A phenylalanine at the start of a short helical stretch, just past a glycine-rich loop, is the most distinctive residue of this site on a DUF1858 domain-containing protein. The binder is an antibody Fv. All structures here are predicted, and each effect on binding is a computational judgment of the modelled interface, not a measurement.

Target sequence: MAEKKITKDMTISEVLNKYPETILVFSKFNIGCAGCFAAAFEKIEDIARVHGTDVKELLKELNDIIKKKK

Starting Fv: VH: EVQLVESGGGLVQPGGSLRLSCAASGFDFGLYWIHWVRQAPGKGLEWVASIVPAIGETSYADSVKGRFTISADTSKNTAYLQMNSLRAEDTAVYYCARQDYGGDSPSGGGDPLLSYWGQGTLVTVSS VL: DIQMTQSPSSLSASVGDRVTITCRASQSIRNALAWYQQKPGKAPKLLIYSASRLASGVPSRFSGSRSGTDFTLTISSLQPEDFATYYCQQIYTSVWTFGQGTKVEIK

Heavy- and light-chain residues carry the prefixes H: and L: and are numbered sequentially along each chain; target residues have no prefix. The parent sequence is the best design so far.

In the starting model, H:Leu31 lies against Pro20, Glu21 and Leu24, H:Tyr32 meets Pro20, and H:Asp28 forms a salt bridge with Lys69. In CDR-H2, H:Val52 contacts Ile23 and H:Ile55 contacts Ser27. In CDR-H3, H:Tyr101 rests on Ser13, Leu16 and Asn17, while H:Gly108 and H:Gly110 make backbone hydrogen bonds to Asn17 and Ser13, respectively. H:Pro112 sits against Ala40 and that phenylalanine, Phe37.

## Design 1

Proline in place of H:Tyr32, with asparagine in place of H:Asp111, is expected to hurt binding. The tyrosine contacts Pro20 and the aspartate grazes Phe41, but the mutant cannot be placed reliably on the target. Proline may distort CDR-H1 as well as remove an aromatic contact, although the two mutations are not separated.

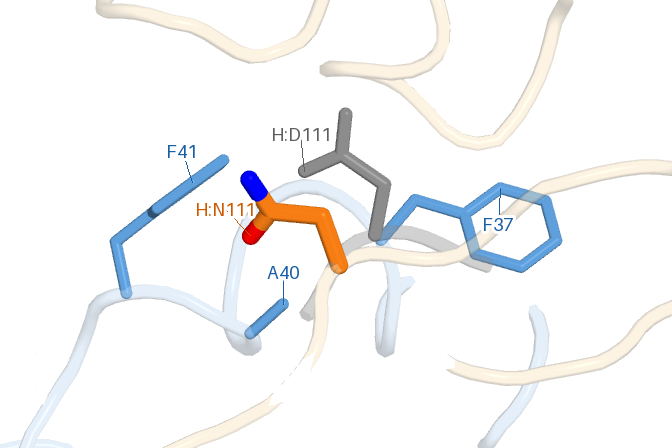
Asparagine (new, orange) in place of H:Asp111 (old, gray), with target residues Phe37, Ala40 and Phe41 in blue. Here and below, any dashes link polar atoms that lie close in one sampled model; the text counts only contacts that most of the models share.

## Design 2

Arginine in place of L:Tyr92 leaves predicted affinity essentially unchanged. This CDR-L3 tyrosine only brushes Phe37, and arginine likewise skims Phe37 and Ala38. Elsewhere, H:Glu57 gains a hydrogen bond to the Cys33 backbone without evident benefit. The mutation is not retained.

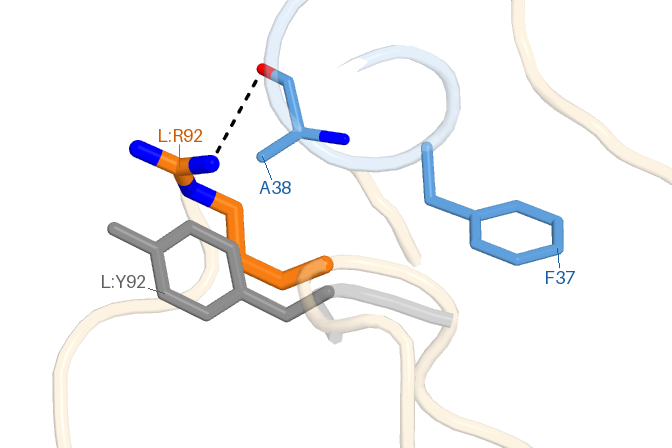
Arginine in place of L:Tyr92, beside Phe37 and Ala38.

## Design 3

Asparagine in place of H:Gly110 is computed to be neutral. The backbone hydrogen bond to Ser13 survives, and the asparagine also lies against that serine. There appears to be room for a small polar side chain but little reward, and glycine stays.

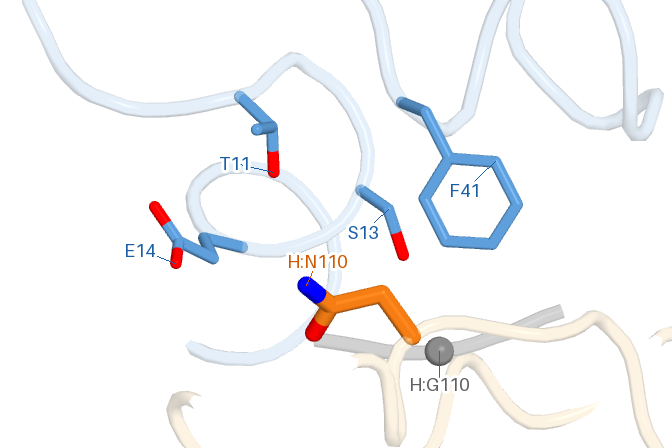
Asparagine in place of H:Gly110, with Thr11, Ser13, Glu14 and Phe41.

## Design 4

With asparagine in place of H:Tyr101 and leucine in place of L:Ser50, predicted affinity is about the same. Asparagine keeps the Leu16 contact and makes a backbone hydrogen bond to Ser13, but gives up Asn17. The CDR-L2 leucine reaches Ala38 and Phe41, where serine has no stable contact.

The Fv shifts, bringing H:Ile55 onto Ile23 and Leu24 and H:Leu113 onto Phe37, while H:Gly110 loses its bond to Ser13. New nonpolar contacts may offset the missing ring. Neither mutation is carried forward.

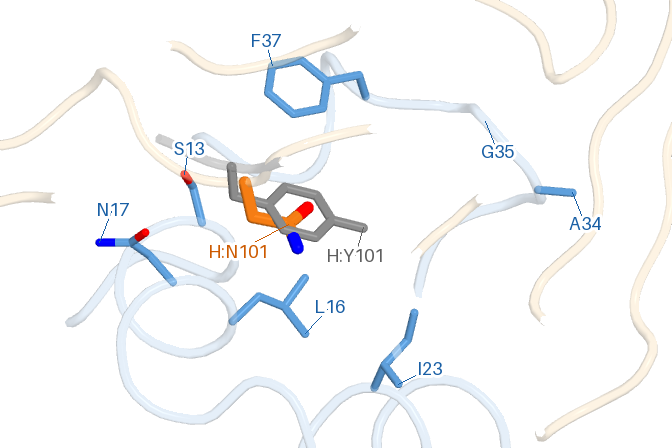
Asparagine in place of H:Tyr101, among target residues including Ser13, Leu16 and Asn17.

## Design 5

Aspartate in place of H:Tyr101 is computed to be strongly unfavorable. Tyrosine covers Ser13, Leu16 and Asn17, whereas the mutant has no dependable binding geometry. Because the similarly sized asparagine is tolerated in design 4, a negative charge beside Leu16 is a plausible cause, though the second mutation there clouds the comparison.

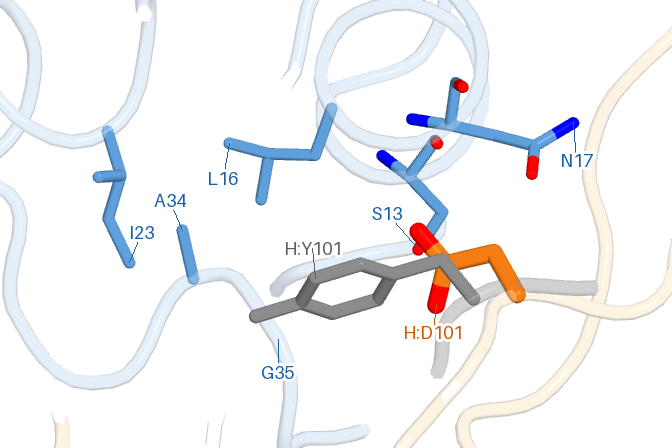
Aspartate in place of H:Tyr101, with Ser13, Leu16, Asn17 and their neighbors.

## Design 6

Predicted affinity decreases with isoleucine in place of H:Ala54 and lysine in place of H:Ile55. In the parent sequence, the alanine just reaches Leu24 and H:Ile55 rests on Ser27; the mutant's position is uncertain. Added bulk or a charge near this largely nonpolar helix face could each be responsible.

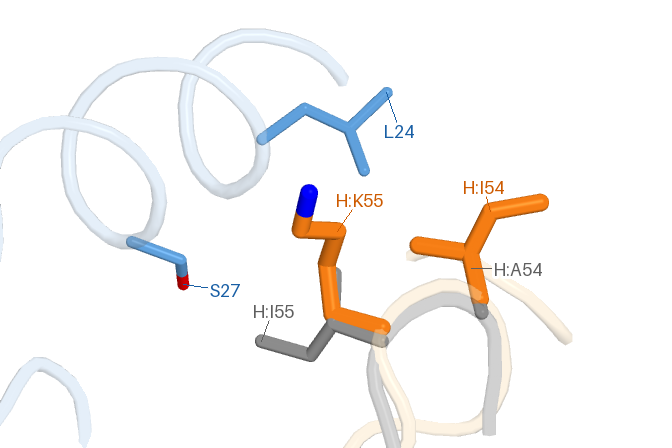
Isoleucine in place of H:Ala54 and lysine in place of H:Ile55, near Leu24 and Ser27.

## Design 7

Aspartate in place of both H:Leu31 and L:Asn31 is expected to hurt binding severely, and no convincing complex emerges. L:Asn31 has no persistent target contact, while H:Leu31 spans Pro20, Glu21 and Leu24. The heavy-chain mutation is the likelier cause, since it trades hydrophobic packing for a carboxylate near Glu21, but it is not tested alone.

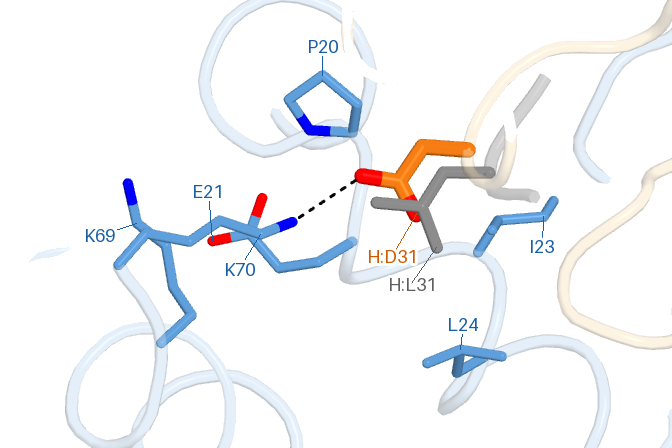
Aspartate in place of H:Leu31, with target residues including Pro20, Glu21, Ile23 and Leu24.

## Design 8

Asparagine in place of H:Asp28, together with aspartate in place of L:Tyr92, is expected neither to help nor to hurt. The Lys69 salt bridge disappears, and L:Asp92 grazes Gly35 instead of Phe37. As the Fv repositions, L:Tyr49 meets Phe41 and H:Gly110 releases Ser13. The salt bridge seems dispensable in this setting. The starting Fv remains the parent sequence.

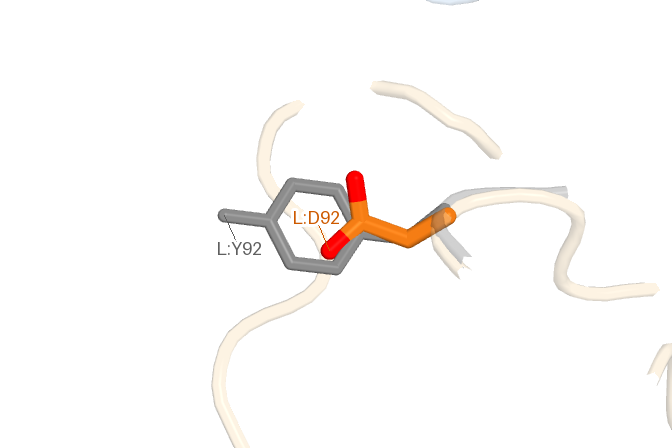
Aspartate in place of L:Tyr92, with the old binder overlaid on the new pose and no target residue near enough to draw.

## Design 9

Predicted affinity increases with glycine in place of H:Asp111 and leucine in place of L:Ile91. The aspartate only skims Phe41, whereas glycine makes a backbone hydrogen bond to Ser13, replacing the one from H:Gly110. In CDR-L3, leucine turns a marginal contact with Phe37 into proper packing, and in CDR-H2, H:Ile55 extends onto Ile23 and Leu24.

Glycine may let the loop settle closer, and leucine's more distant branch point may suit the phenyl ring. Their shares cannot be separated, and both enter the parent sequence.

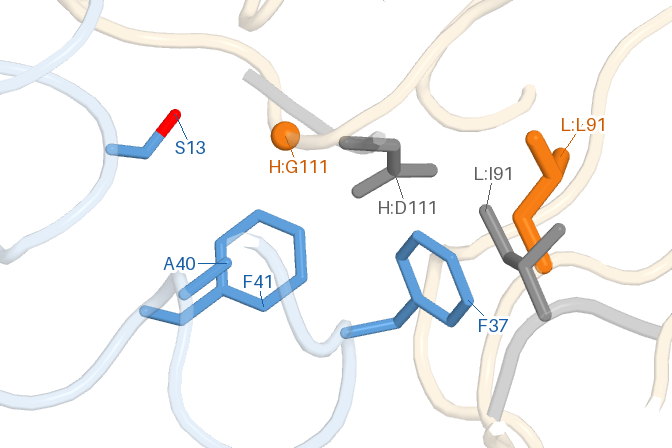
Glycine in place of H:Asp111 and leucine in place of L:Ile91, with Ser13, Phe37, Ala40 and Phe41.

## Design 10

Tyrosine in place of H:Ser107 and arginine in place of H:Gly110 are together computed to be unfavorable. Tyrosine loses the serine's faint contact with Glu14. Arginine brushes only Ser13, where glycine brushes Phe41 too. Although H:Pro112 gains Gly35, neither large side chain finds a real partner, and they may disturb the loop's shape.

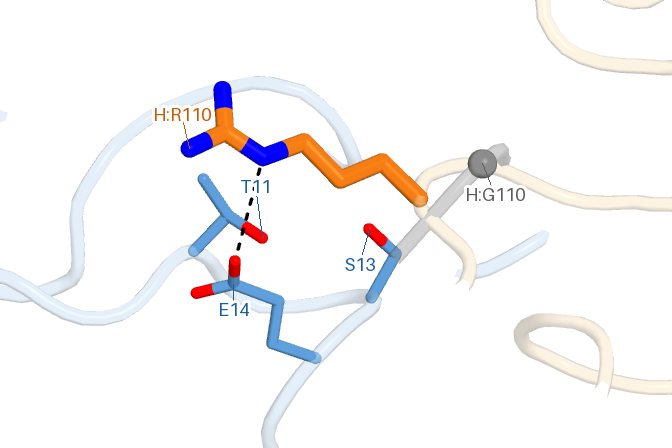
Arginine in place of H:Gly110, near Thr11, Ser13 and Glu14.

## Design 11

Tyrosine in place of H:Ile55 is expected to hurt. The ring retains Ile23 and Ser27 but loses Leu24, and H:Val52 parts from Ile23. A compact aliphatic side chain apparently fits this helix better than a long, flat aromatic one.

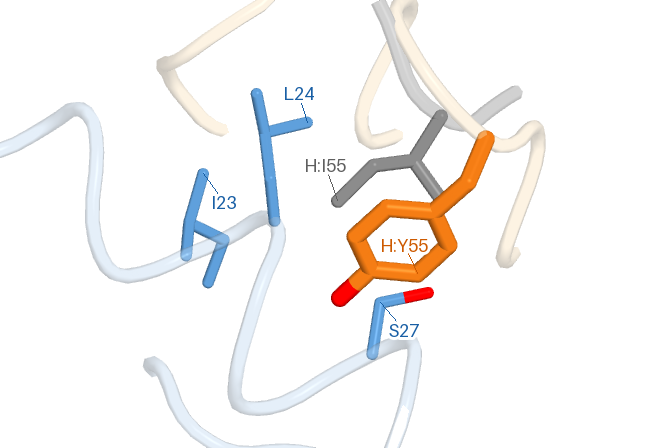
Tyrosine in place of H:Ile55, with Ile23, Leu24 and Ser27.

## Design 12

Lysine in place of H:Ser107 makes no appreciable difference to predicted affinity. Like serine, lysine only grazes Glu14, and the opposite charges form no salt bridge, perhaps because the position faces mostly solvent. Serine is kept.

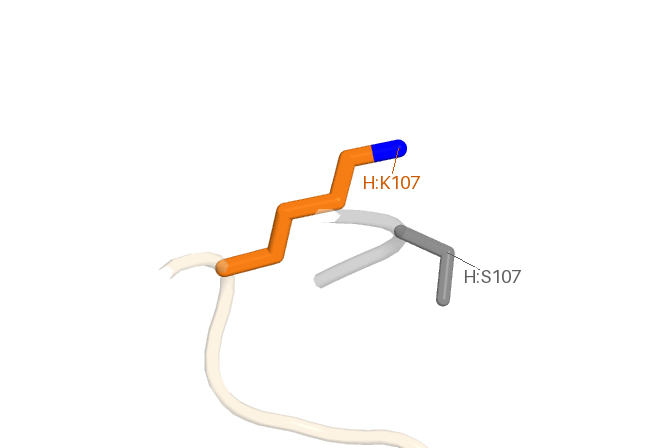
Lysine in place of H:Ser107, with the old binder superposed on the new pose and no target residue within drawing range.

## Design 13

With proline in place of H:Gln99, predicted affinity decreases sharply. In the parent sequence, this glutamine at the base of CDR-H3 hydrogen-bonds to the Gly35 backbone and lies against Phe37. Proline does neither and may also bend the loop. New contacts from H:Trp33 to Ala34 and L:Trp96 to Gly35 do not compensate.

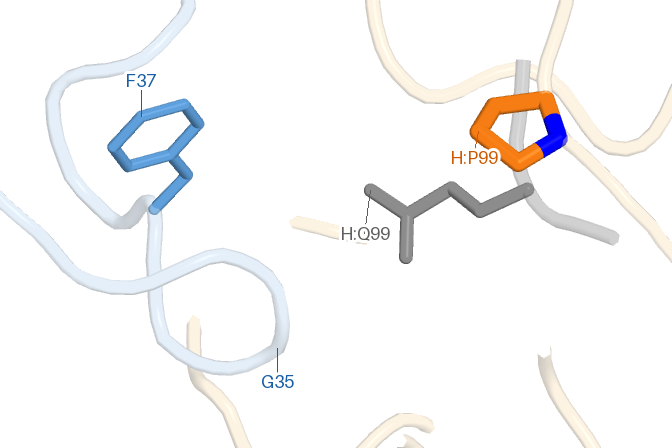
Proline in place of H:Gln99, beside Gly35 and Phe37.

## Design 14

Glutamate in place of H:Gly102, with serine in place of H:Asp104, is computed to have little effect. A slight contact between H:Gly102 and Asn17 gives way to a backbone hydrogen bond to Ser13, while H:Ser104 is as unengaged as the aspartate. H:Tyr101 adds a backbone bond to Asn17 and a contact with Ala40. The contacts do not explain the lack of gain, and the pair is not adopted.

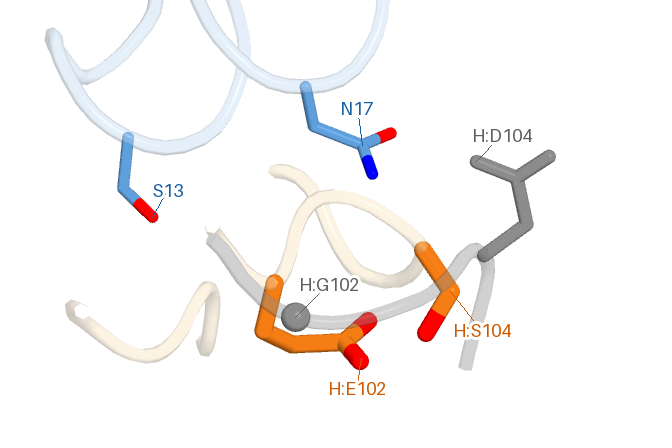
Glutamate in place of H:Gly102 and serine in place of H:Asp104, with Ser13 and Asn17.

## Design 15

Leucine in place of both H:Tyr101 and H:Gly111 is computed to be highly unfavorable. Both original residues make backbone hydrogen bonds to Ser13, and neither leucine does. H:Leu101 keeps Leu16 and Gly35 but loses Asn17, while H:Leu111 lies on Phe37 and Phe41.

H:Trp33 gains Ile23 and Gly35, but H:Val52 and H:Ile55 leave Ile23, and the salt bridge from L:Arg30 to Glu42 breaks. Hydrophobic contact seems a poor substitute for these polar interactions, though neither mutation can be blamed alone.

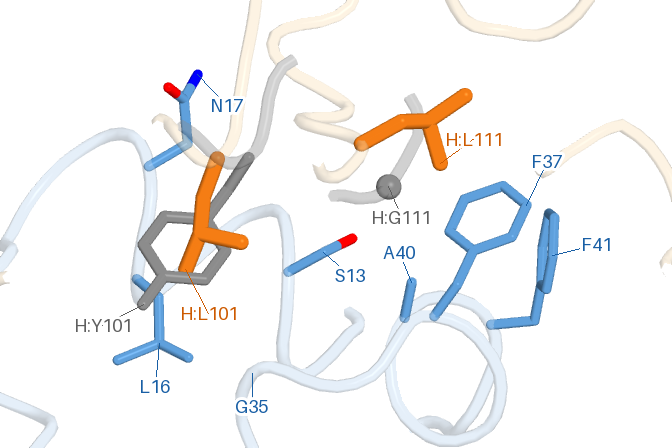
Leucine in place of H:Tyr101 and H:Gly111, with target residues including Ser13, Leu16, Phe37 and Phe41.

## Design 16

Proline in place of H:Val52 lowers predicted affinity. The valine's contact with Ile23 vanishes, and H:Ile55 loses Leu24. This second loss suggests that proline alters the shape of CDR-H2.

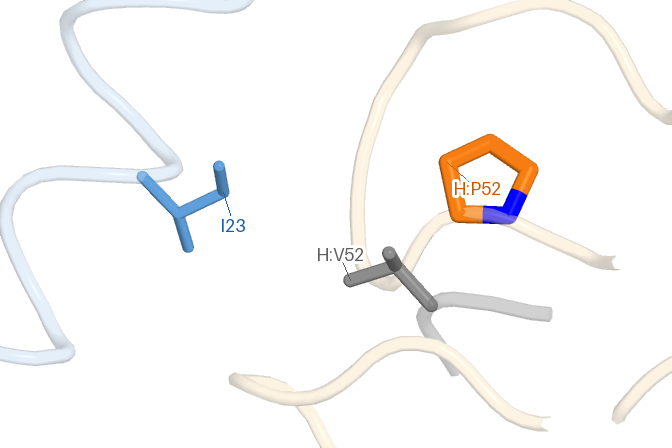
Proline in place of H:Val52, near Ile23.

## Design 17

Glycine in place of H:Pro106 is expected to help, and it is retained. Neither residue has a lasting contact with the target, so the effect is presumably indirect. H:Trp33 gains Ala34, H:Tyr101 gains Ala40, and H:Gly110 recovers its backbone hydrogen bond to Ser13. Removing proline's backbone constraint may allow CDR-H3 to fit more closely.

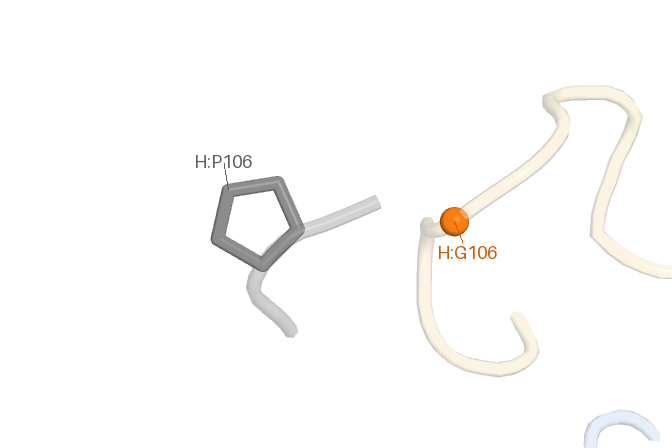
Glycine in place of H:Pro106, with the old binder laid over the new pose and no target residue close enough to show.

## The resulting Fv

Design 17 is the best overall: VH: EVQLVESGGGLVQPGGSLRLSCAASGFDFGLYWIHWVRQAPGKGLEWVASIVPAIGETSYADSVKGRFTISADTSKNTAYLQMNSLRAEDTAVYYCARQDYGGDSGSGGGGPLLSYWGQGTLVTVSS VL: DIQMTQSPSSLSASVGDRVTITCRASQSIRNALAWYQQKPGKAPKLLIYSASRLASGVPSRFSGSRSGTDFTLTISSLQPEDFATYYCQQLYTSVWTFGQGTKVEIK

It carries glycine in place of both H:Pro106 and H:Asp111, and leucine in place of L:Ile91. Its predicted binding is far better than that of the starting Fv, and its interface is modelled with moderate confidence.

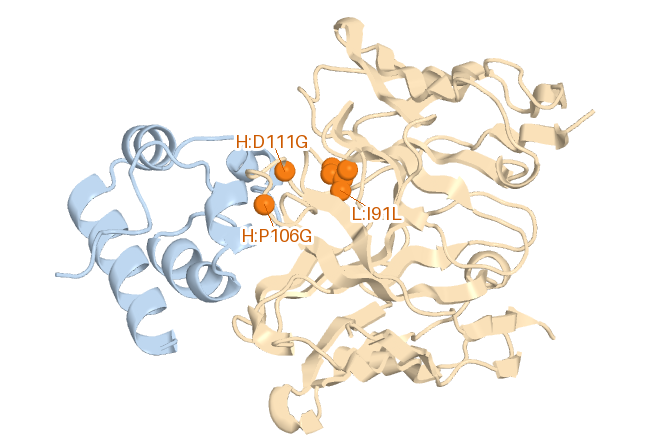
The final complex, with the target pale blue, the binder pale orange and side chains that differ from the start as orange spheres.

## What the target asks of a binder

Along the helix from Pro20 to Ser27, the predictions favor aliphatic side chains: H:Leu31, H:Val52 and H:Ile55, supported by H:Tyr32. Around Phe37, Ala38 and Phe41, they favor a nonpolar surround, supplied in the final model by H:Trp33, L:Trp96, L:Tyr92, L:Ala32 and H:Pro112. L:Leu91 belongs to a favorable pair, although its Phe37 contact is not prominent in that model. H:Glu57 adds a hydrogen bond to the Ala34 backbone, and L:Arg30 pairs with Glu42.

In CDR-H3, the predictions favor keeping H:Gln99, placing H:Tyr101 across Ser13, Leu16 and Asn17, and using a glycine-rich loop whose backbone can reach Ser13. They offer no gain for new charges at the lightly engaged L:Tyr92 or H:Ser107. They disfavor proline in place of H:Val52 or H:Gln99, aspartate in place of H:Tyr101, and tyrosine in place of H:Ile55. With less certainty, because the mutations come in pairs, they also argue against charges facing the nonpolar helix and bulky side chains in place of H:Gly110 or H:Gly111.